Q: The target is mannose-6-phosphate isomerase, of the cupin superfamily: MTIDFKDHGKEPYVFNIEDATMKNKNFRTTIWTGEKLQVTLMTIPPGDDIGLEVHKGIDQFLRVESGKGLCQMGPSEDNLNFEKEVNAEDVILVPADTWHNVTTLGEEPLKIYSIYAGPDHKPGTVHKTHEDAENDPDEQ

The starting nanobody, numbered sequentially along its chain, is: EVQLVESGGGLVQAGESLRLSCAASGSVTVLLGMGWYRQPPGKQREGVAAIFLGGLEDYAESVKGRFAISKANAKNTVYLQMNSLRPEDTAVYYCKVKHKDKSYWGQGTQVTVSS

All structures and changes in binding here are computed predictions, not measurements. What does G54H/K98Y do to the binder?

A: Predicted affinity is far lower, and no reliable pose emerges. In the starting design, G54 makes a backbone hydrogen bond to target E83, and K98 forms a salt bridge with target D49. Tyrosine cannot supply that charge, though either replacement could be responsible. The start remains the incumbent.

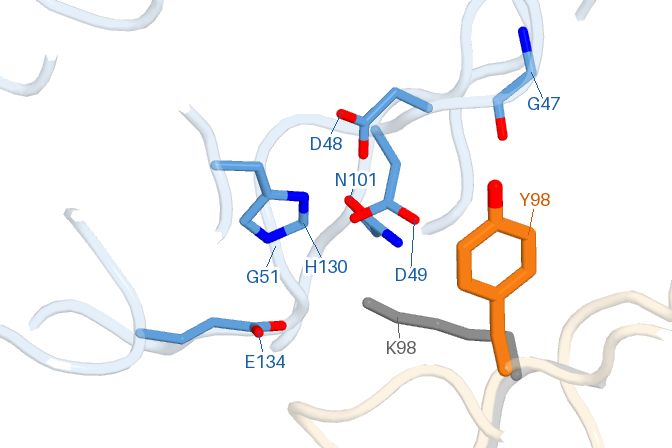
K98Y is overlaid on the earlier pose near target D48 and D49, with the old side chain gray, the new one orange and target residues blue. These views use one predicted model apiece and draw its polar contacts as dashes; a bond that most other predictions lack is treated as absent in the text.

Q: What about G55H/K100Y?

A: This mutant is predicted to impair binding severely, and its placement is uncertain. Binder G55 only grazes target E83, while K100 lies against target E77 in a salt bridge. Losing that charge pair or crowding the glycine's position could explain it.

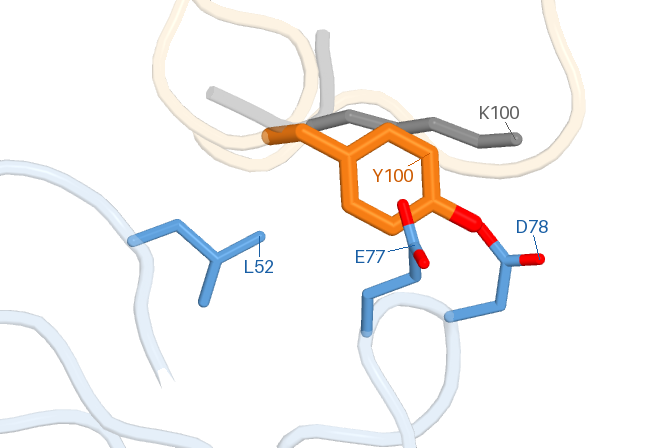
K100Y is overlaid on the earlier pose beside target L52, E77 and D78.

Q: How does V30I/D101S fare?

A: The modelled interface deteriorates. Isoleucine rests against target D78 just as valine does. Binder D101 touches target L52 and hydrogen-bonds to its backbone, whereas serine hardly reaches it. Those contacts may outweigh the aspartate's repulsion from nearby target E134.

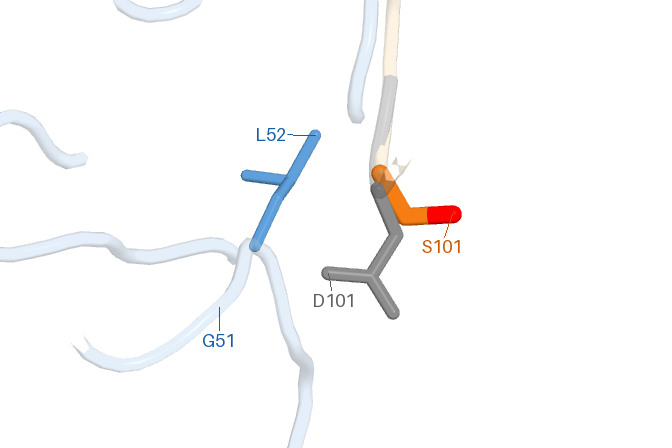
D101S is shown with target G51 and L52.

Q: And L32R/G54L?

A: Predicted affinity is much lower, with no dependable pose. Binder L32 sits against target L52 and L80, a hydrophobic patch that probably suits charged arginine poorly. The effect of G54L cannot be separated here.

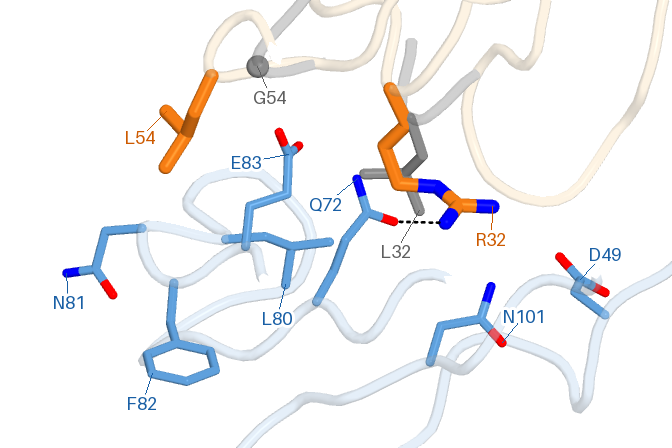
L32R/G54L appears near target Q72, L80, N81, F82 and E83.

Q: What happens with L56F/S103R?

A: The modelled interface improves, making this mutant the incumbent. Phenylalanine keeps leucine's contacts with target E85 and L105, and its larger ring also reaches L70. Binder S103 has no steady partner, but arginine forms salt bridges with target D48 and E134 and lies against H130, with a hydrogen bond to it. Binder L53 also gains a backbone hydrogen bond to target E83. Both the broader packing and the charge pairing plausibly help.

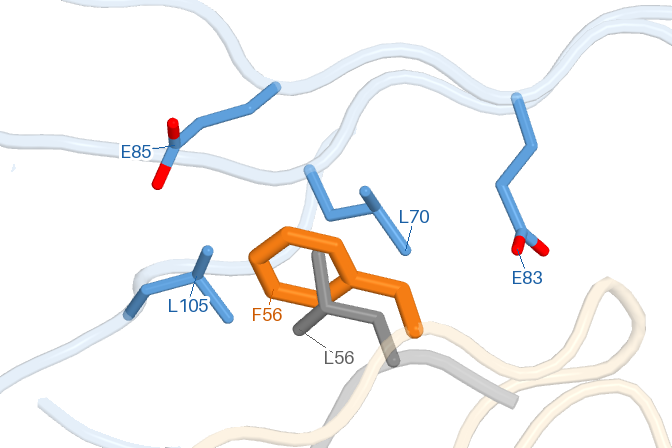
L56F is shown among target L70, E83, E85 and L105.

Q: On that background, what does K96F/K100Y do?

A: It is predicted to impair binding greatly, leaving no trustworthy pose. Binder K96 hydrogen-bonds to the backbone of target G47, and K100 pairs with target E77. Aromatic rings seem poor substitutes for one or both lysines.

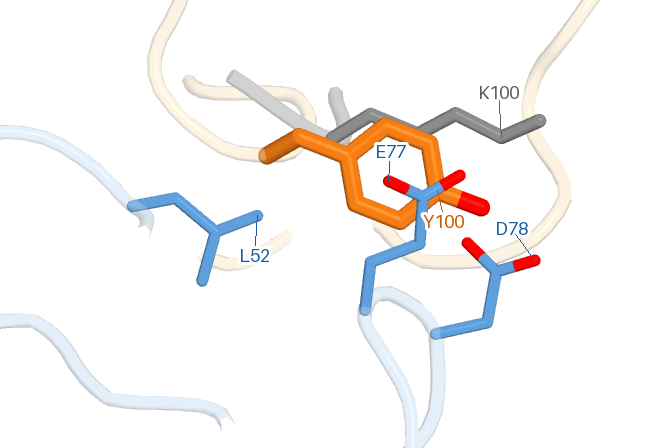
K100Y is superimposed on the earlier pose near target L52, E77 and D78.

Q: How about F52L/F56M?

A: Predicted affinity is far lower, and the binder cannot be placed reliably. Its F52 covers target L70, T103 and L105, and F56 shares both leucines. Smaller, more flexible side chains probably cover this patch less well.

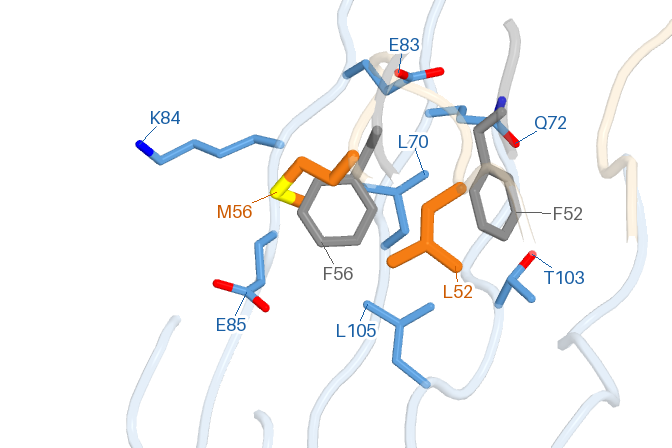
F52L/F56M is overlaid on the earlier pose by target L70, E85, T103 and L105.

Q: What comes of F52R/D101L?

A: The modelled interface deteriorates sharply, with no settled pose. Arginine would bring charge to the largely nonpolar site of binder F52, and leucine cannot reproduce D101's hydrogen bond to the backbone of target L52. Either could be costly.

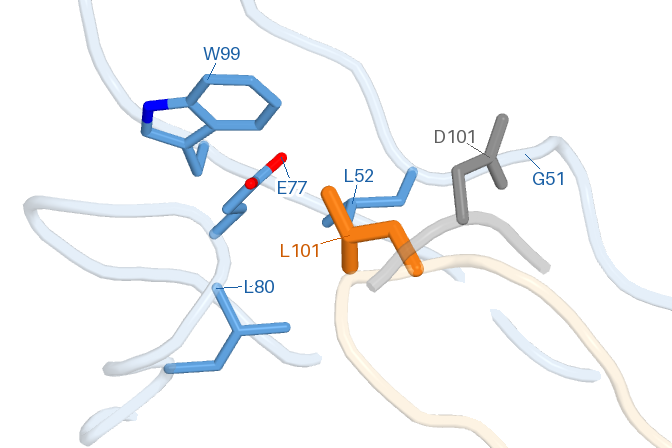
D101L is laid onto the earlier pose near target G51, L52 and E77.

Q: And L32N/F56E?

A: Predicted affinity is much lower, and the arrangement is unresolved. Both replacements put polar groups where the binder meets target leucines. Glutamate might also be repelled by target E85.

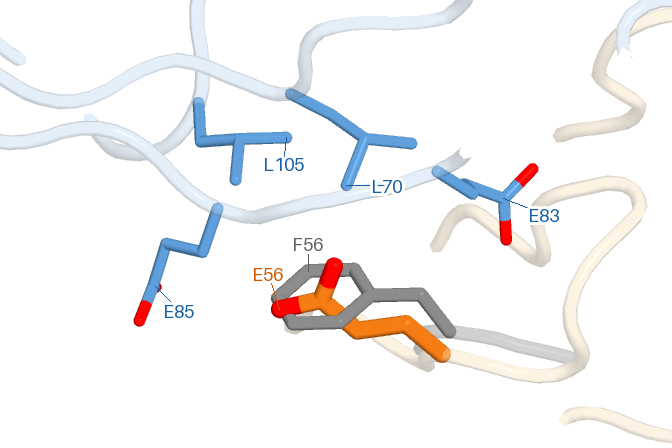
F56E is overlaid on the earlier pose beside target L70, E85 and L105.

Q: What does G54S/F56L give?

A: The modelled interface deteriorates badly. Serine keeps the backbone hydrogen bond to target E83 and adds packing and another hydrogen bond there. Leucine, however, holds only target E85, losing L70 and L105. Binder L32 also loses target L52, and binder F52 loses target T103. The polar gain apparently cannot repay the lost packing.

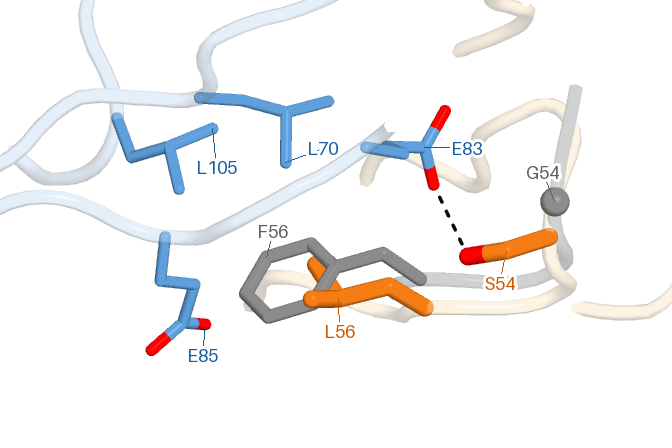
G54S/F56L appears with target L70, E83, E85 and L105.

Q: What about T29S/D58E?

A: The pair is predicted to impair binding heavily, and yields no reliable pose. Binder T29 hydrogen-bonds to target D78, while D58 touches target L105 and bonds to the backbone of G106. Both replacements preserve the chemical groups, so geometry, perhaps glutamate's extra length, may be the problem.

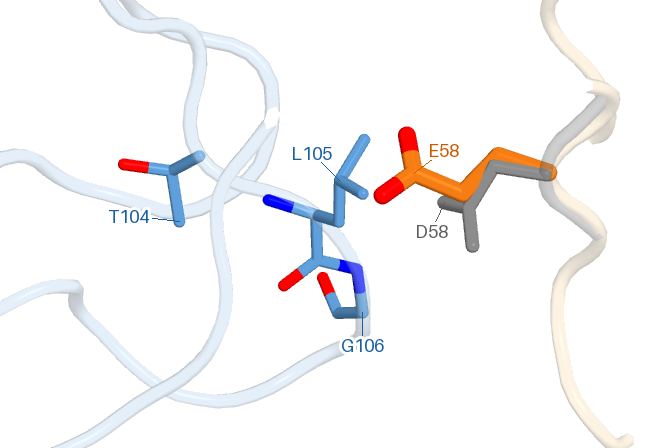
D58E is superimposed on the earlier pose by target T104, L105 and G106.

Q: How does T29E/L32S turn out?

A: Predicted affinity is far lower, with placement in doubt. Glutamate would face the like charge of target D78, and serine is probably too small and polar to cover target L52 and L80.

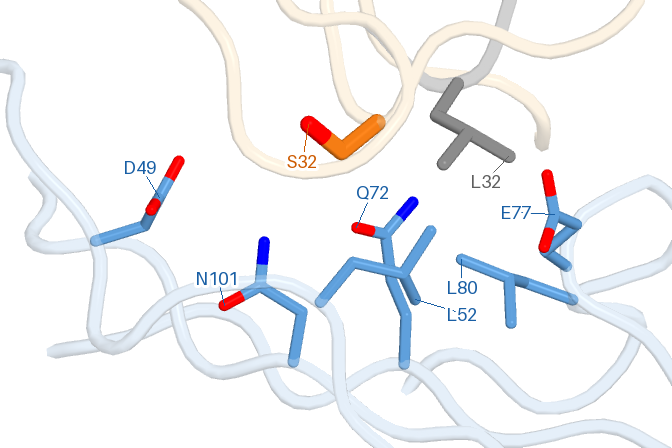
L32S is shown near target L52, Q72 and L80.

Q: And T29H/F56L?

A: The modelled interface deteriorates greatly, and no clear pose remains. The binder gives up both the hydroxyl facing target D78 and the ring that reaches target L70. Their separate costs are unknown.

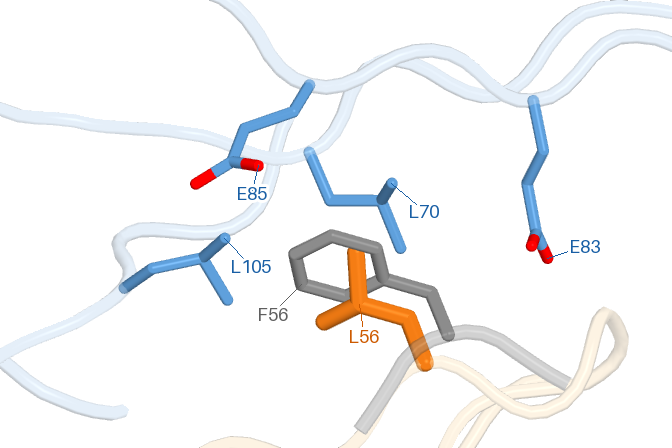
F56L is drawn with target L70, E85 and L105.

Q: What follows from T29S/L53V?

A: Predicted affinity is higher, and both replacements join the incumbent. Serine retains the hydrogen bond to target D78. Valine only brushes target Q72, L80 and E83, and a backbone hydrogen bond to E83 now comes from binder F56 instead of position 53. These contacts do not clearly explain the gain. Tolerance of T29S here does point to D58E as the likelier problem in T29S/D58E.

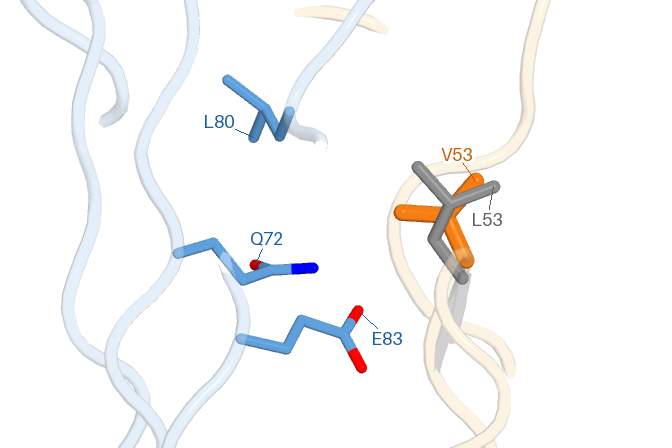
L53V appears beside target Q72, L80 and E83.

Q: What does G54L/E57T do from there?

A: It is predicted to improve binding and becomes the incumbent. Leucine keeps glycine's backbone hydrogen bond to target E83 while laying a side chain against N81, F82 and E83. Binder position 57 has no steady contact before or after. The new packing is the visible explanation, although removing a negative charge near an acidic target may help too. This also casts suspicion on L32R in L32R/G54L.

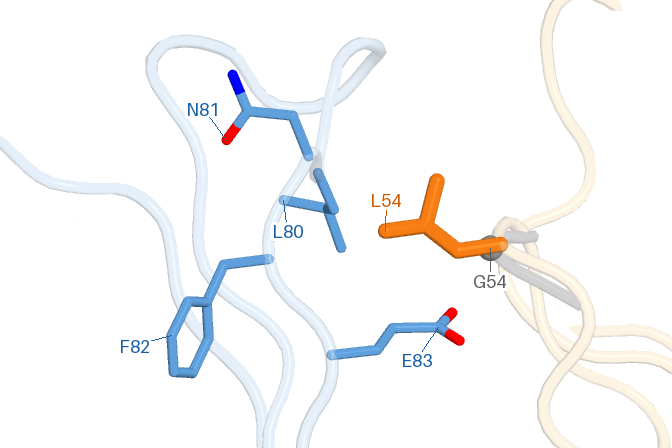
G54L is shown with target L80, N81, F82 and E83.

Q: How about L32T/D101P?

A: The modelled interface deteriorates severely. Threonine retains target L52 and the backbone hydrogen bond to Q72, but loses L80. Proline touches target E134, giving up aspartate's contacts with G51 and L52. Although binder V30 gains contact with target E77, binder S29, D58 and K100 lose interactions with target D78, K68 and E77, respectively, suggesting a wider shift.

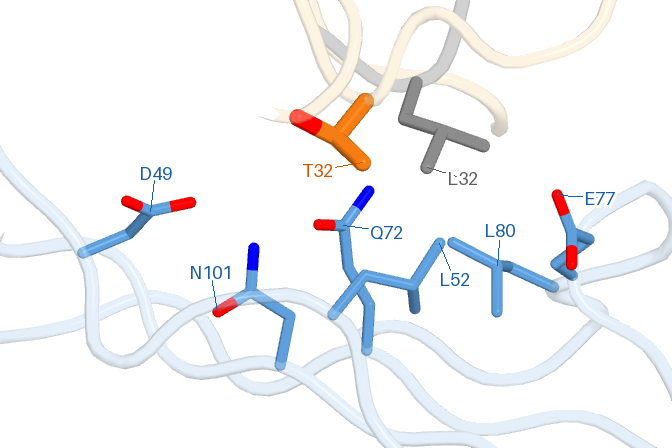
L32T is drawn near target L52, Q72 and L80.

Q: What happens with L32I/R103L?

A: Predicted affinity is essentially unchanged, so the incumbent stays. Isoleucine preserves the contacts with target L52, L80 and Q72. Leucine at 103 loses the salt bridges to target D48 and E134 and the hydrogen bond to H130. Binder D101 loses its contact with target G51 and its bond to L52, but escapes the like charge of D49. Either the changes offset each other, or R103 matters less than its contacts suggest.

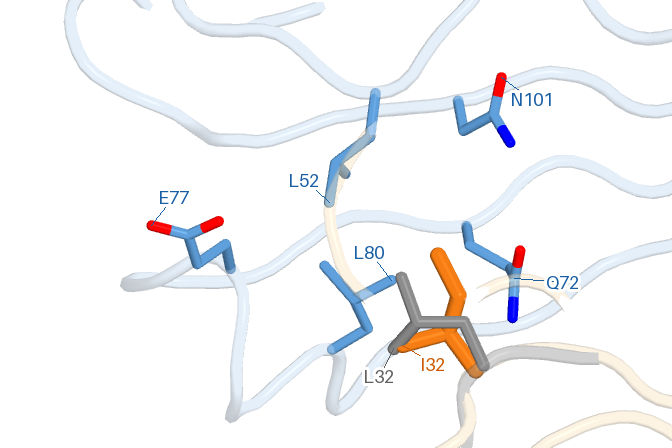
L32I appears among target L52, Q72 and L80.

Q: And L54R/K98R?

A: Predicted affinity is much lower. Binder R54 keeps contact with target N81 and E83 and adds a hydrogen bond to the N81 backbone, but loses F82. Binder R98 still pairs with target D49, while binder D101 moves away from D49 and loses its G51 contact and L52 hydrogen bond. Those D101 changes also occur in L32I/R103L without a net penalty, so the lost F82 packing or the arginines' bulk seems a likelier cause.

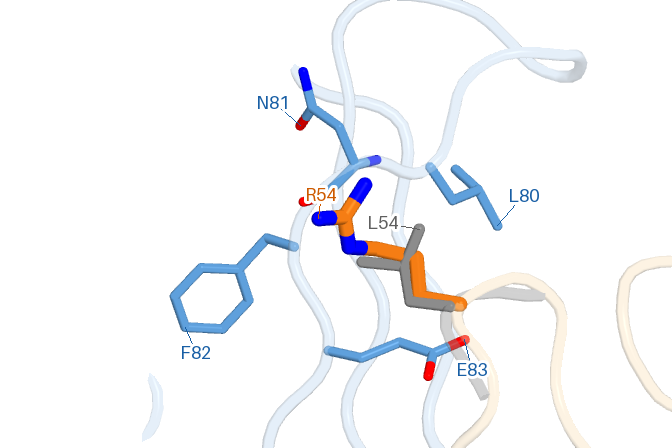
L54R is shown beside target N81, F82 and E83.

Q: Which design comes out best overall?

A: The incumbent carrying T29S/L53V/G54L/L56F/E57T/S103R has far higher predicted affinity than the start, and a confidently modelled interface. Its sequence is: EVQLVESGGGLVQAGESLRLSCAASGSVSVLLGMGWYRQPPGKQREGVAAIFVLGFTDYAESVKGRFAISKANAKNTVYLQMNSLRPEDTAVYYCKVKHKDKRYWGQGTQVTVSS

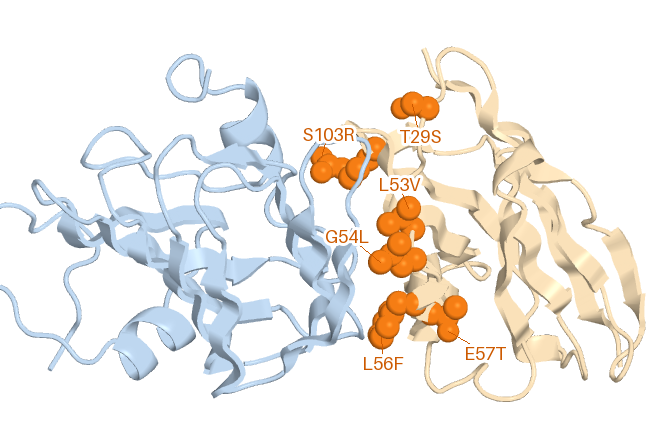
The whole complex shows the target in pale blue and the binder in pale orange, with side chains that differ from the start as orange spheres.

Q: What does this target want from a binder?

A: The predictions favor hydrophobic packing bordered by polar partners, though paired replacements leave individual contributions uncertain. Binder position 32 suits leucine or isoleucine against target L52 and L80. Phenylalanines at binder 52 and 56 cover target L70 and L105, and leucine at 54 reaches target N81 to E83.

Around that core, they favor a small hydroxyl side chain at binder 29 for target D78, and aspartates at 58 and 101 for target K68 and the L52 backbone. Lysines at 96, 98 and 100 meet target G47, D49 and E77. Arginine at 103 complements target D48 and E134, but may be dispensable.

The predictions argue against small or polar residues at binder 32, giving up the rings at 52 and 56, exchanging the lysines for aromatics, and adding acids opposite target D78 or E85. An extra hydrogen bond appears to be a poor trade when packing is lost with it.